Mutating a minibinder against a bacterial MPN domain-containing protein

Target sequence: MKNNLFYGGEVDGFKYTDKEYNRKTGSYYWVTTRLLRESGPWPASHIKTPEDVYELAKEQLDIENLDREHFIALYLNRKGVILAAETISVGGLHSSIVHPREVFKPALLVSAASIIVLHNHPSGDPTPSQPDIDITNRLIAAGEVIGIEVIDHVVIGHNTWVSLKARGFI

Starting binder sequence: MRKLETYLASKDAISEEGDKVRISHQITFFEDDRGEYHAVVLITVRNKKTGEVLARDIEWLDLTAAEPDELLEEAREAGFKVVKIA

Here is the predicted structure of the unmutated complex.
């Protein structure tokens, strides 16, 4: 197997080369990151149970009735209070779209202690698929390395939900 | 997943601006319930002169056709020095 990770000449947009040579010109990019507060602040919300995630999804995110899958990360402090939420993906959970890079960048930005992920099934059936389980285990492993725990994955159906942790899928 | 060994793969390189940098890959291996291997790779680029971290990234690798030793050998072939750290 030949892995491009070691040969790419680039890390997160930063380019490099193994070879020294006369450089006549260079270039750079302005890179800016920031928190966006797109709506008024949510009420102080503690996430203590998977039902709290479902209630948030129903009352504030309104994702239960969307016609496509929305994968959302909730970023929590040590007390379980939501610091931020972000839609990571719309339309699918393919591993190249729901990548640890995309899930953990916002976590680092807001200094999250832990993460809960959720997504809806437009069918209304919250039964997790094998890909749902696989991506969750991948995020948990990445969280162990980064030091930001991925606590659970809650799948949102129609008036119902499944916690992967509570049901023993993870 | 079962956490396995951790390695640090590093090498020196030159940025587009001509600065000397160190590329570091912290590679942590995992084995899943089916006996297949995976890696979480933390990537850091540091300016060697100032110590400044210029870039960070994370990658996930599925090693279904390869074992951890093959990944480490690929790193060595690409010029990285590889050391076990955990």
């Amino acid at each position: 197997m030949k892995n491009n990770l070691f040969y790419g000449g680039e890390v997160d947009g930063f380019k490099y080369t193994d070879k020294e040579y006369n450089r006549k010109t260079g270039s750079y990019y302005w890179v800016t990151t920031r928190l966006l507060r797109e709506s008024g602040p949510w009420p102080a919300s503690h996430i203590k149970t998977p039902e709290d995630v479902y209630e948030l999804a129903k009352e504030q995110l309104d994702i239960e009735n969307l016609d496509r899958e929305h994968f959302i990360a909730l970023y929590l402090n040590r007390k379980g209070v939501i610091l931020a939420a972000e839609t990571i993906s719309v339309g699918g959970l393919h591993s190249s779209i729901v990548h640890p890079r995309e899930v953990f960048k916002p976590a680092l930005l807001v200094s999250a202690a832990s993460i809960i992920v959720l997504h809806n099934h437009p069918s209304g059936d919250p039964t997790p698929s094998q890909p749902d389980i696989d991506i969750t285990n991948r995020l948990i492993a990445a969280g162990e390395v980064i030091g930001i725990e991925v606590i659970d994955h809650v799948v949102i159906g129609h008036n119902t939900w499944v916690s992967l942790k509570a049901r023993g899928f993870i | 997943m079962r956490k396995l060994e951790t390695y640090l793969a590093s090498k020196d390189a030159i940025s587009e601006e001509g600065d000397k940098v160190r590329i570091s890959h912290q590679i942590t291996f995992f084995e899943d319930d089916r006996g297949e291997y995976h890696a979480v790779v933390l990537i850091t680029v540091r300016n060697k002169k100032t110590g400044e971290v210029l870039a960070r990234d994370i990658e996930w690798l599925d090693l279904t056709a390869a074992e951890p030793d093959e990944l480490l050998e690929e790193a060595r072939e690409a010029g990285f020095k590889v050391v076990k750290i955990a």

All structures and effects described here are computed predictions, not experimental measurements.

Variant 1. The starting binder is the first template. Its Arg56, on strand 4, only grazes target Val11 and Asp12, while its Glu59 touches target Leu5, hydrogen-bonds to His99 and forms a salt bridge with Arg101. With Arg56Phe and Glu59Asp, would the binder hold the target more firmly? Result: Yes, far more firmly in the prediction, and this becomes the template. Phe56 rests against target Leu108, Asp59 keeps both polar contacts, and binder Asp57 gains a salt bridge with target Lys105. Added hydrophobic contact and better charge pairing may both help, but neither mutation is tested alone.

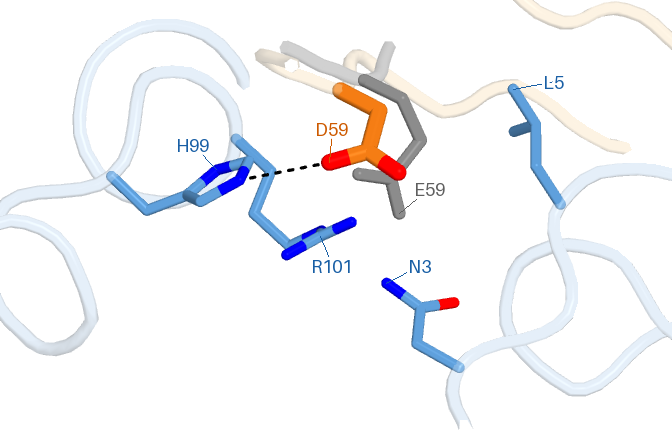
Glu59Asp beside target Leu5, His99 and Arg101, with the old side chain gray, the new one orange and target residues blue. Dashes in these pictures mark polar contacts in a single prediction; some don't hold up in repeat predictions, and the text doesn't count them.

Variant 2. On strand 4, binder Phe56 contacts target Leu108, and binder Ile58 contacts target Arg101 and Ile146. Should Phe56His with Ile58Lys be a priority to make? Result: No, predicted binding falls sharply, and the template stays. The variant cannot be placed reliably on the target. Both mutations make hydrophobic contacts more polar, and the lysine would bring positive charge near target Arg101, so either could be responsible.

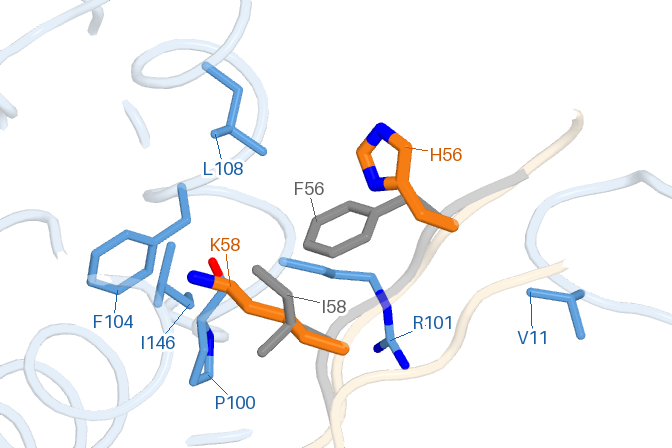
Phe56His and Ile58Lys laid onto the template's pose, near target Pro100, Arg101, Phe104, Leu108 and Ile146.

Variant 3. Binder Lys3, on strand 1, brushes target Glu144. Binder His25, on strand 2, lies against target Leu5 and Phe6 and hydrogen-bonds to the Leu5 backbone. What do Lys3Glu and His25Gly do to target engagement? Result: Engagement is predicted to be much weaker, so both are dropped. No dependable binding position emerges. Glycine removes the ring and may loosen the strand, while glutamate could repel target Glu144.

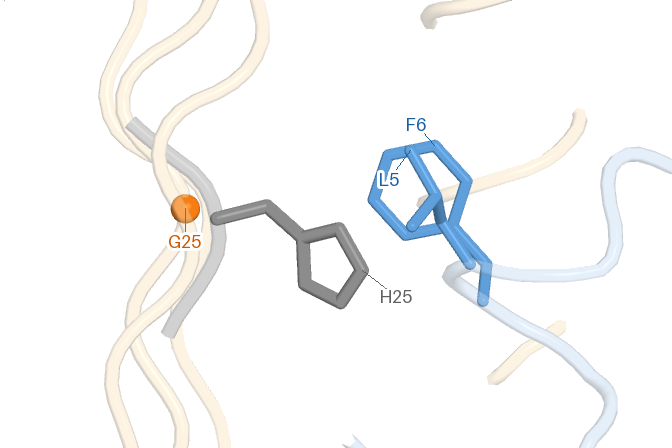
His25Gly beside target Leu5 and Phe6.

Variant 4. Binder His25 still meets target Leu5 and Phe6, and binder Trp60, on strand 4, spans target Pro100, Arg138 and Ala141. Would His25Phe and Trp60Phe tighten the hold? Result: No, the modelled hold is about as firm as before, and the template stays. Phe25 keeps both neighbours without the hydrogen bond, and Phe60 keeps Pro100 and Arg138 but loses Ala141. An aromatic ring appears sufficient at each site, although opposing effects could cancel.

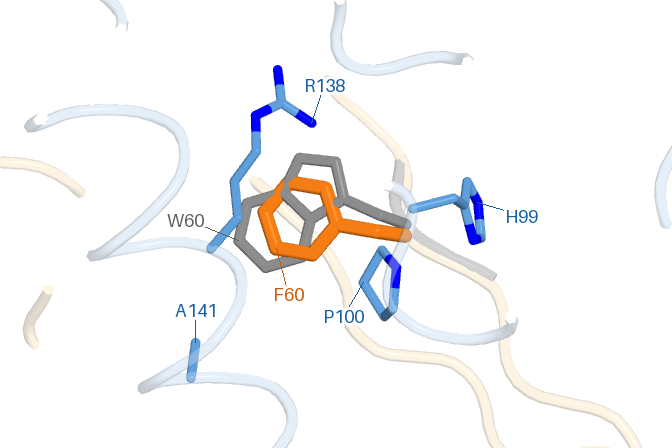
Trp60Phe beside target His99, Pro100, Arg138 and Ala141.

Variant 5. Binder Glu74, on helix 1, leans on target Phe6 and makes a backbone hydrogen bond with Tyr7. Does Glu74Asn deserve priority? Result: Not particularly, since predicted binding is essentially unchanged, and it is not kept. Asn74 still touches Phe6 without that hydrogen bond, and binder Leu42 picks up target Ile146. The negative charge at position 74 seems dispensable.

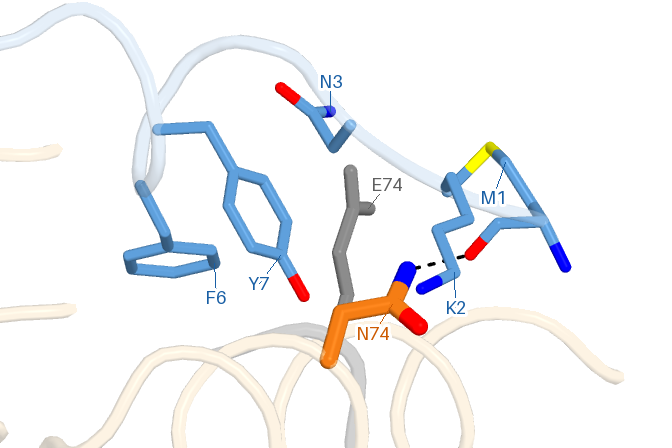
Glu74Asn near target Asn3, Phe6 and Tyr7.

Variant 6. Binder Val21, on strand 2, contacts target Phe14, and binder Asp59 pairs with target His99 and Arg101. How do Val21Ala and Asp59Ser affect engagement? Result: The prediction is weaker engagement, and the template stands. Ala21 makes no lasting contact, Ser59 trades both polar partners for target Leu5, and binder Asp57 loses its salt bridge with target Lys105. Shorter side chains thus give up hydrophobic and charged contacts together, and either loss could explain the decline.

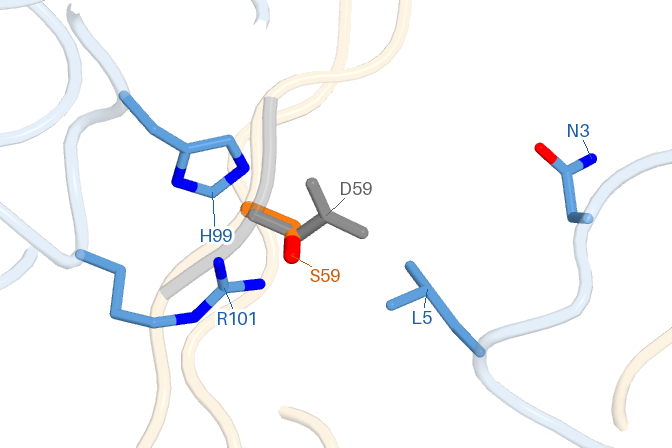
Asp59Ser beside target Leu5, His99 and Arg101.

Variant 7. Binder Leu54, on strand 4, sits against target Phe14, while binder Asp59 engages target His99 and Arg101. Would the binder grip more firmly with Leu54Phe and Asp59Gln? Result: No, the computed grip is far weaker, and neither is kept. The model finds no convincing arrangement for the complex. Neutral glutamine cannot form a salt bridge with Arg101, which fits the serine result, but the bulkier Phe54 might also crowd the site.

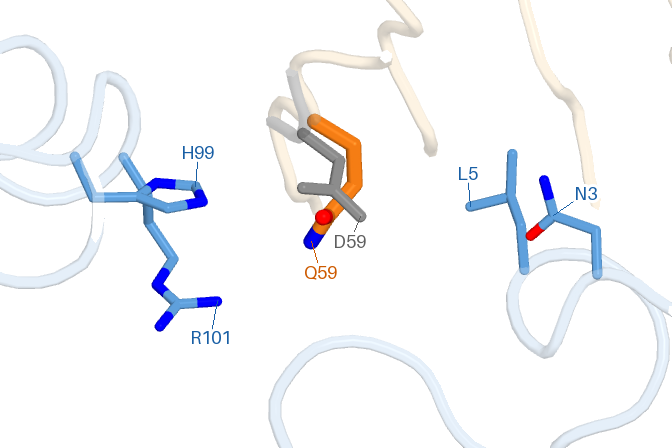
Asp59Gln beside target Leu5, His99 and Arg101.

Variant 8. Binder Asp57, on strand 4, forms salt bridges with both target Arg101 and Lys105. Is Asp57Trp worth prioritizing? Result: No, expected binding drops steeply, and Asp57 stays. Where the variant would sit becomes uncertain. This single mutation suggests that the two basic residues favor a small acidic partner, although lost charge and added bulk cannot be told apart.

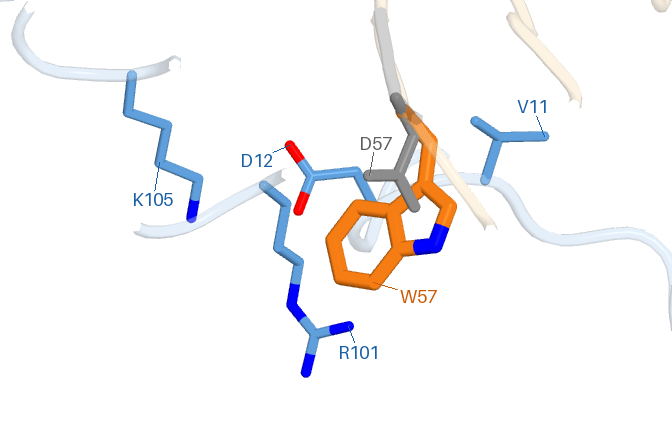
Asp57Trp near target Asp12, Arg101 and Lys105.

Variant 9. Binder Glu17, in a loop, skims target Arg23 and Thr25, and binder Val41, on strand 3, contacts target Leu5. What follows for engagement from Glu17Asp and Val41Tyr? Result: Much weaker engagement is predicted, and the template is retained. Asp17 remains peripheral, near target Lys24 and Tyr28. Tyr41 touches target Leu5 and Phe6 and hydrogen-bonds to Asn3, but binder Trp60 loses target Pro100 and binder Glu74 loses target Phe6. The large ring may gain its contacts by disturbing the wider fit, though it is not tested alone.

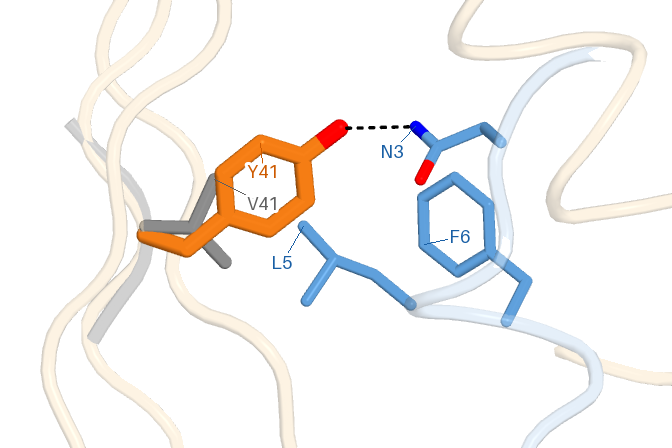
Val41Tyr beside target Asn3, Leu5 and Phe6.

Variant 10. Binder Lys3 lies at the fringe of the interface by target Glu144, and binder Ala65, in a loop, has no regular partner on the target. Would Lys3Arg and Ala65Glu give a firmer hold? Result: Yes, the predicted hold is firmer, and this becomes the template. Arg3 only brushes target Glu144 and Val145, Glu65 makes no persistent contact, and binder Asp57 fits more closely against target Arg101. These small changes do not clearly explain the gain or show which mutation supplies it.

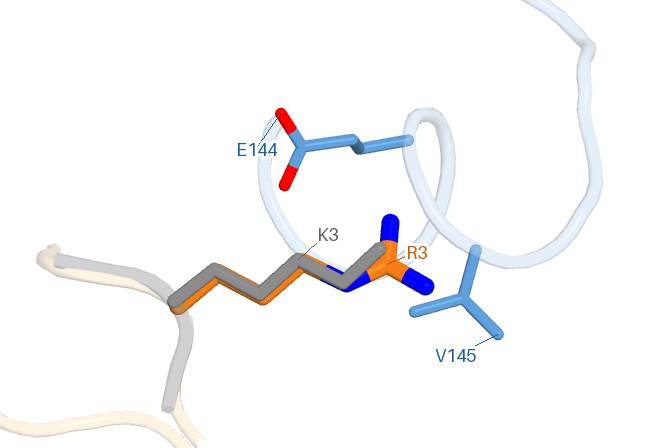
Lys3Arg near target Glu144 and Val145.

Variant 11. Binder Ile23, on strand 2, rests on target Tyr16. Should Ile23Val be prioritized? Result: There is no particular reason to, as computed binding hardly moves, and Ile23 stays. Valine keeps the Tyr16 contact, so the extra carbon of isoleucine apparently adds little.

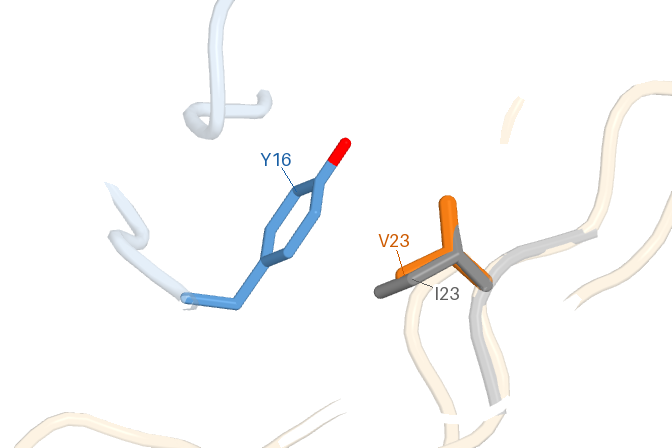
Ile23Val beside target Tyr16.

Variant 12. Binder Trp60 covers target Pro100, Arg138 and Ala141. What is the consequence of Trp60Asp for engagement? Result: Modelled engagement is much weaker, and Trp60 stays. Asp60 touches Pro100 and gains a salt bridge with Arg138, but binder Asp57 loses target Lys105 and binder Ile58 loses its backbone hydrogen bond with target Arg101. Since phenylalanine was tolerated in variant 4, a broad ring probably helps seat strand 4 in a way the new charge pair cannot.

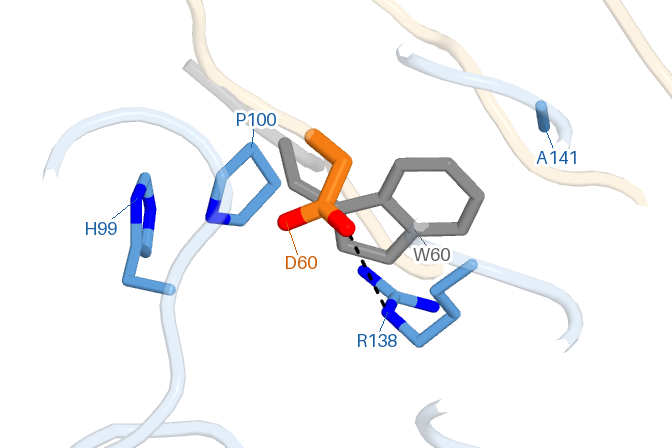
Trp60Asp beside target His99, Pro100, Arg138 and Ala141.

Variant 13. Binder Val40, on strand 3, faces Ala142 and Val145 on a target helix. Would Val40Leu make the binder hold on more firmly? Result: Yes, the prediction is a firmer hold, and this becomes the template. Leu40 keeps both partners. Binder Met1 now reaches target Ala141, Ile58 reaches target Pro100, and Trp60 gains a backbone hydrogen bond with target His99. Meanwhile binder Phe30 and Leu42 lose target Val145, and Trp60 loses Ala141. The longer side chain probably fills this hydrophobic patch better and shifts the seating of its neighbours.

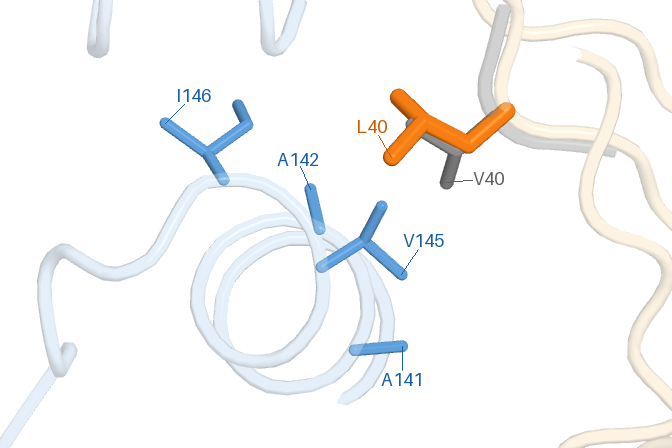
Val40Leu beside target Ala141, Ala142, Val145 and Ile146.

Variant 14. Binder Arg34, in a loop, forms a salt bridge with target Asp134, and binder Ala55, on strand 4, touches target Phe14. Do Arg34His and Ala55Glu merit priority? Result: Not especially, because predicted binding is about the same, and the template stays. His34 has no consistent partner, and Glu55 just grazes target Arg23. Binder Ala13 and Ile14 also lose their contacts with target Tyr16, Thr17 and Glu20. The contacts do not explain why so many losses cost so little.

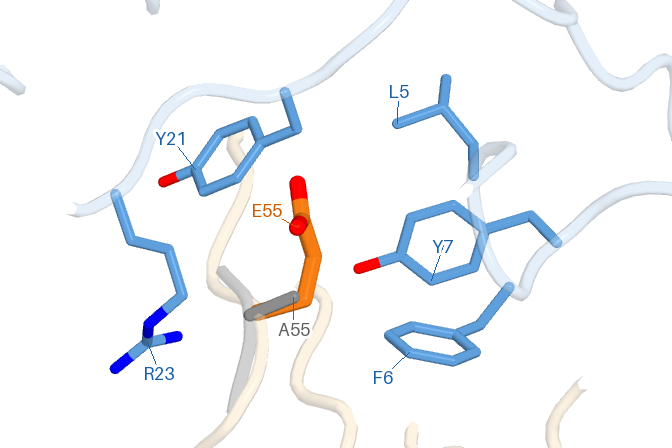
Ala55Glu with the old binder laid onto the new pose, near target Phe6, Tyr21 and Arg23.

Variant 15. Binder Ile58 now nestles among target Pro100, Arg101 and Phe104, with a backbone hydrogen bond to Arg101. How does Ile58Gln change engagement? Result: It is predicted to weaken engagement greatly, so Ile58 stays. The model yields no trustworthy placement. A polar amide probably suits this largely hydrophobic pocket poorly, in line with the lysine in variant 2.

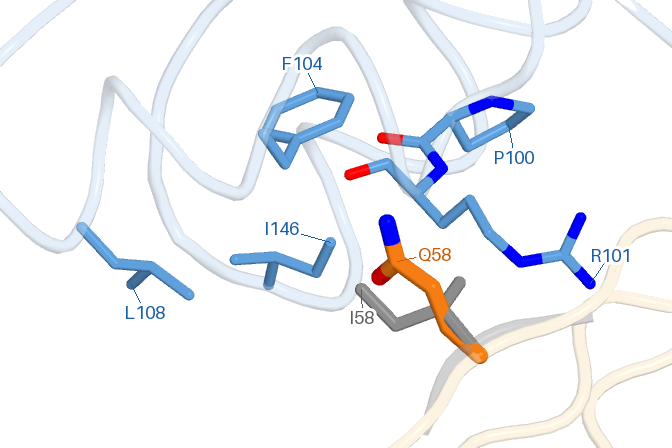
Ile58Gln among target Pro100, Arg101, Phe104, Leu108 and Ile146.

Variant 16. Binder Ala13, on strand 1, touches target Tyr16. Binder Glu74 contacts target Phe6 and, in this template, hydrogen-bonds to the Asn3 backbone. Would Ala13Val and Glu74Lys strengthen the hold? Result: No, the expected hold is about as firm, and neither is kept. Val13 retains Tyr16, Lys74 touches Phe6 and hydrogen-bonds to Asn3, and binder Ile14 gains target Tyr21. As with asparagine, the Phe6 contact survives, suggesting that charge matters little at position 74.

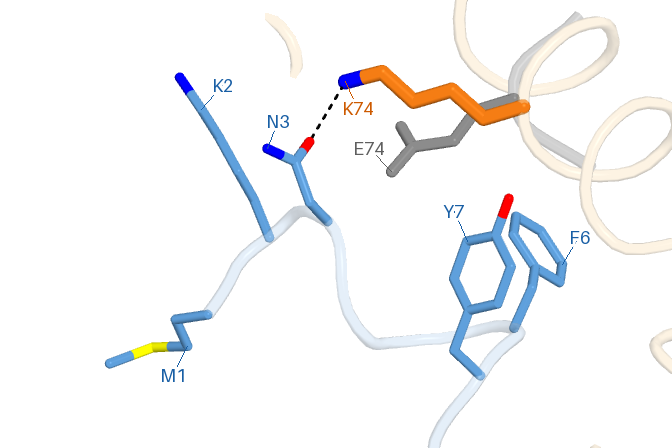
Glu74Lys near target Asn3, Phe6 and Tyr7.

The best design overall is variant 13, carrying Lys3Arg, Val40Leu, Arg56Phe, Glu59Asp and Ala65Glu. It is predicted to bind far better than the starting binder, and its interface is modelled with confidence.

Final binder sequence: MRRLETYLASKDAISEEGDKVRISHQITFFEDDRGEYHALVLITVRNKKTGEVLAFDIDWLDLTEAEPDELLEEAREAGFKVVKIA

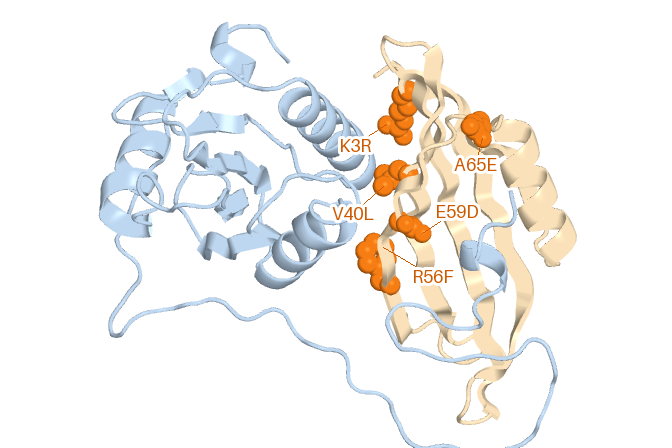
The final complex, with the target pale blue, the binder pale orange and side chains that differ from the start as orange spheres.

The predictions favor a binder whose strand 4 alternates hydrophobic and acidic side chains. Binder Phe56 meets target Leu108, Ile58 fits among target Pro100, Arg101 and Phe104, and an aromatic ring at 60 covers target Pro100 and Arg138. Between them, Asp57 and Asp59 pair with target Arg101 and reach Lys105 and His99, respectively. The evidence is clearest at 57, 58 and 60, which were each mutated alone.

Around that strand, the predictions favor leucine over valine at binder position 40, against target Ala142 and Val145. Less directly, they support a ring at 25 and a compact hydrophobic residue at 41 by target Leu5, and keeping Val21 and Leu54 against target Phe14. Binder positions 13, 23 and 74 tolerate the substitutions tried. They disfavor polar residues at 58, loss of the acids at 57 and 59, and trading the ring at 60 for a charge, even one that makes a new salt bridge.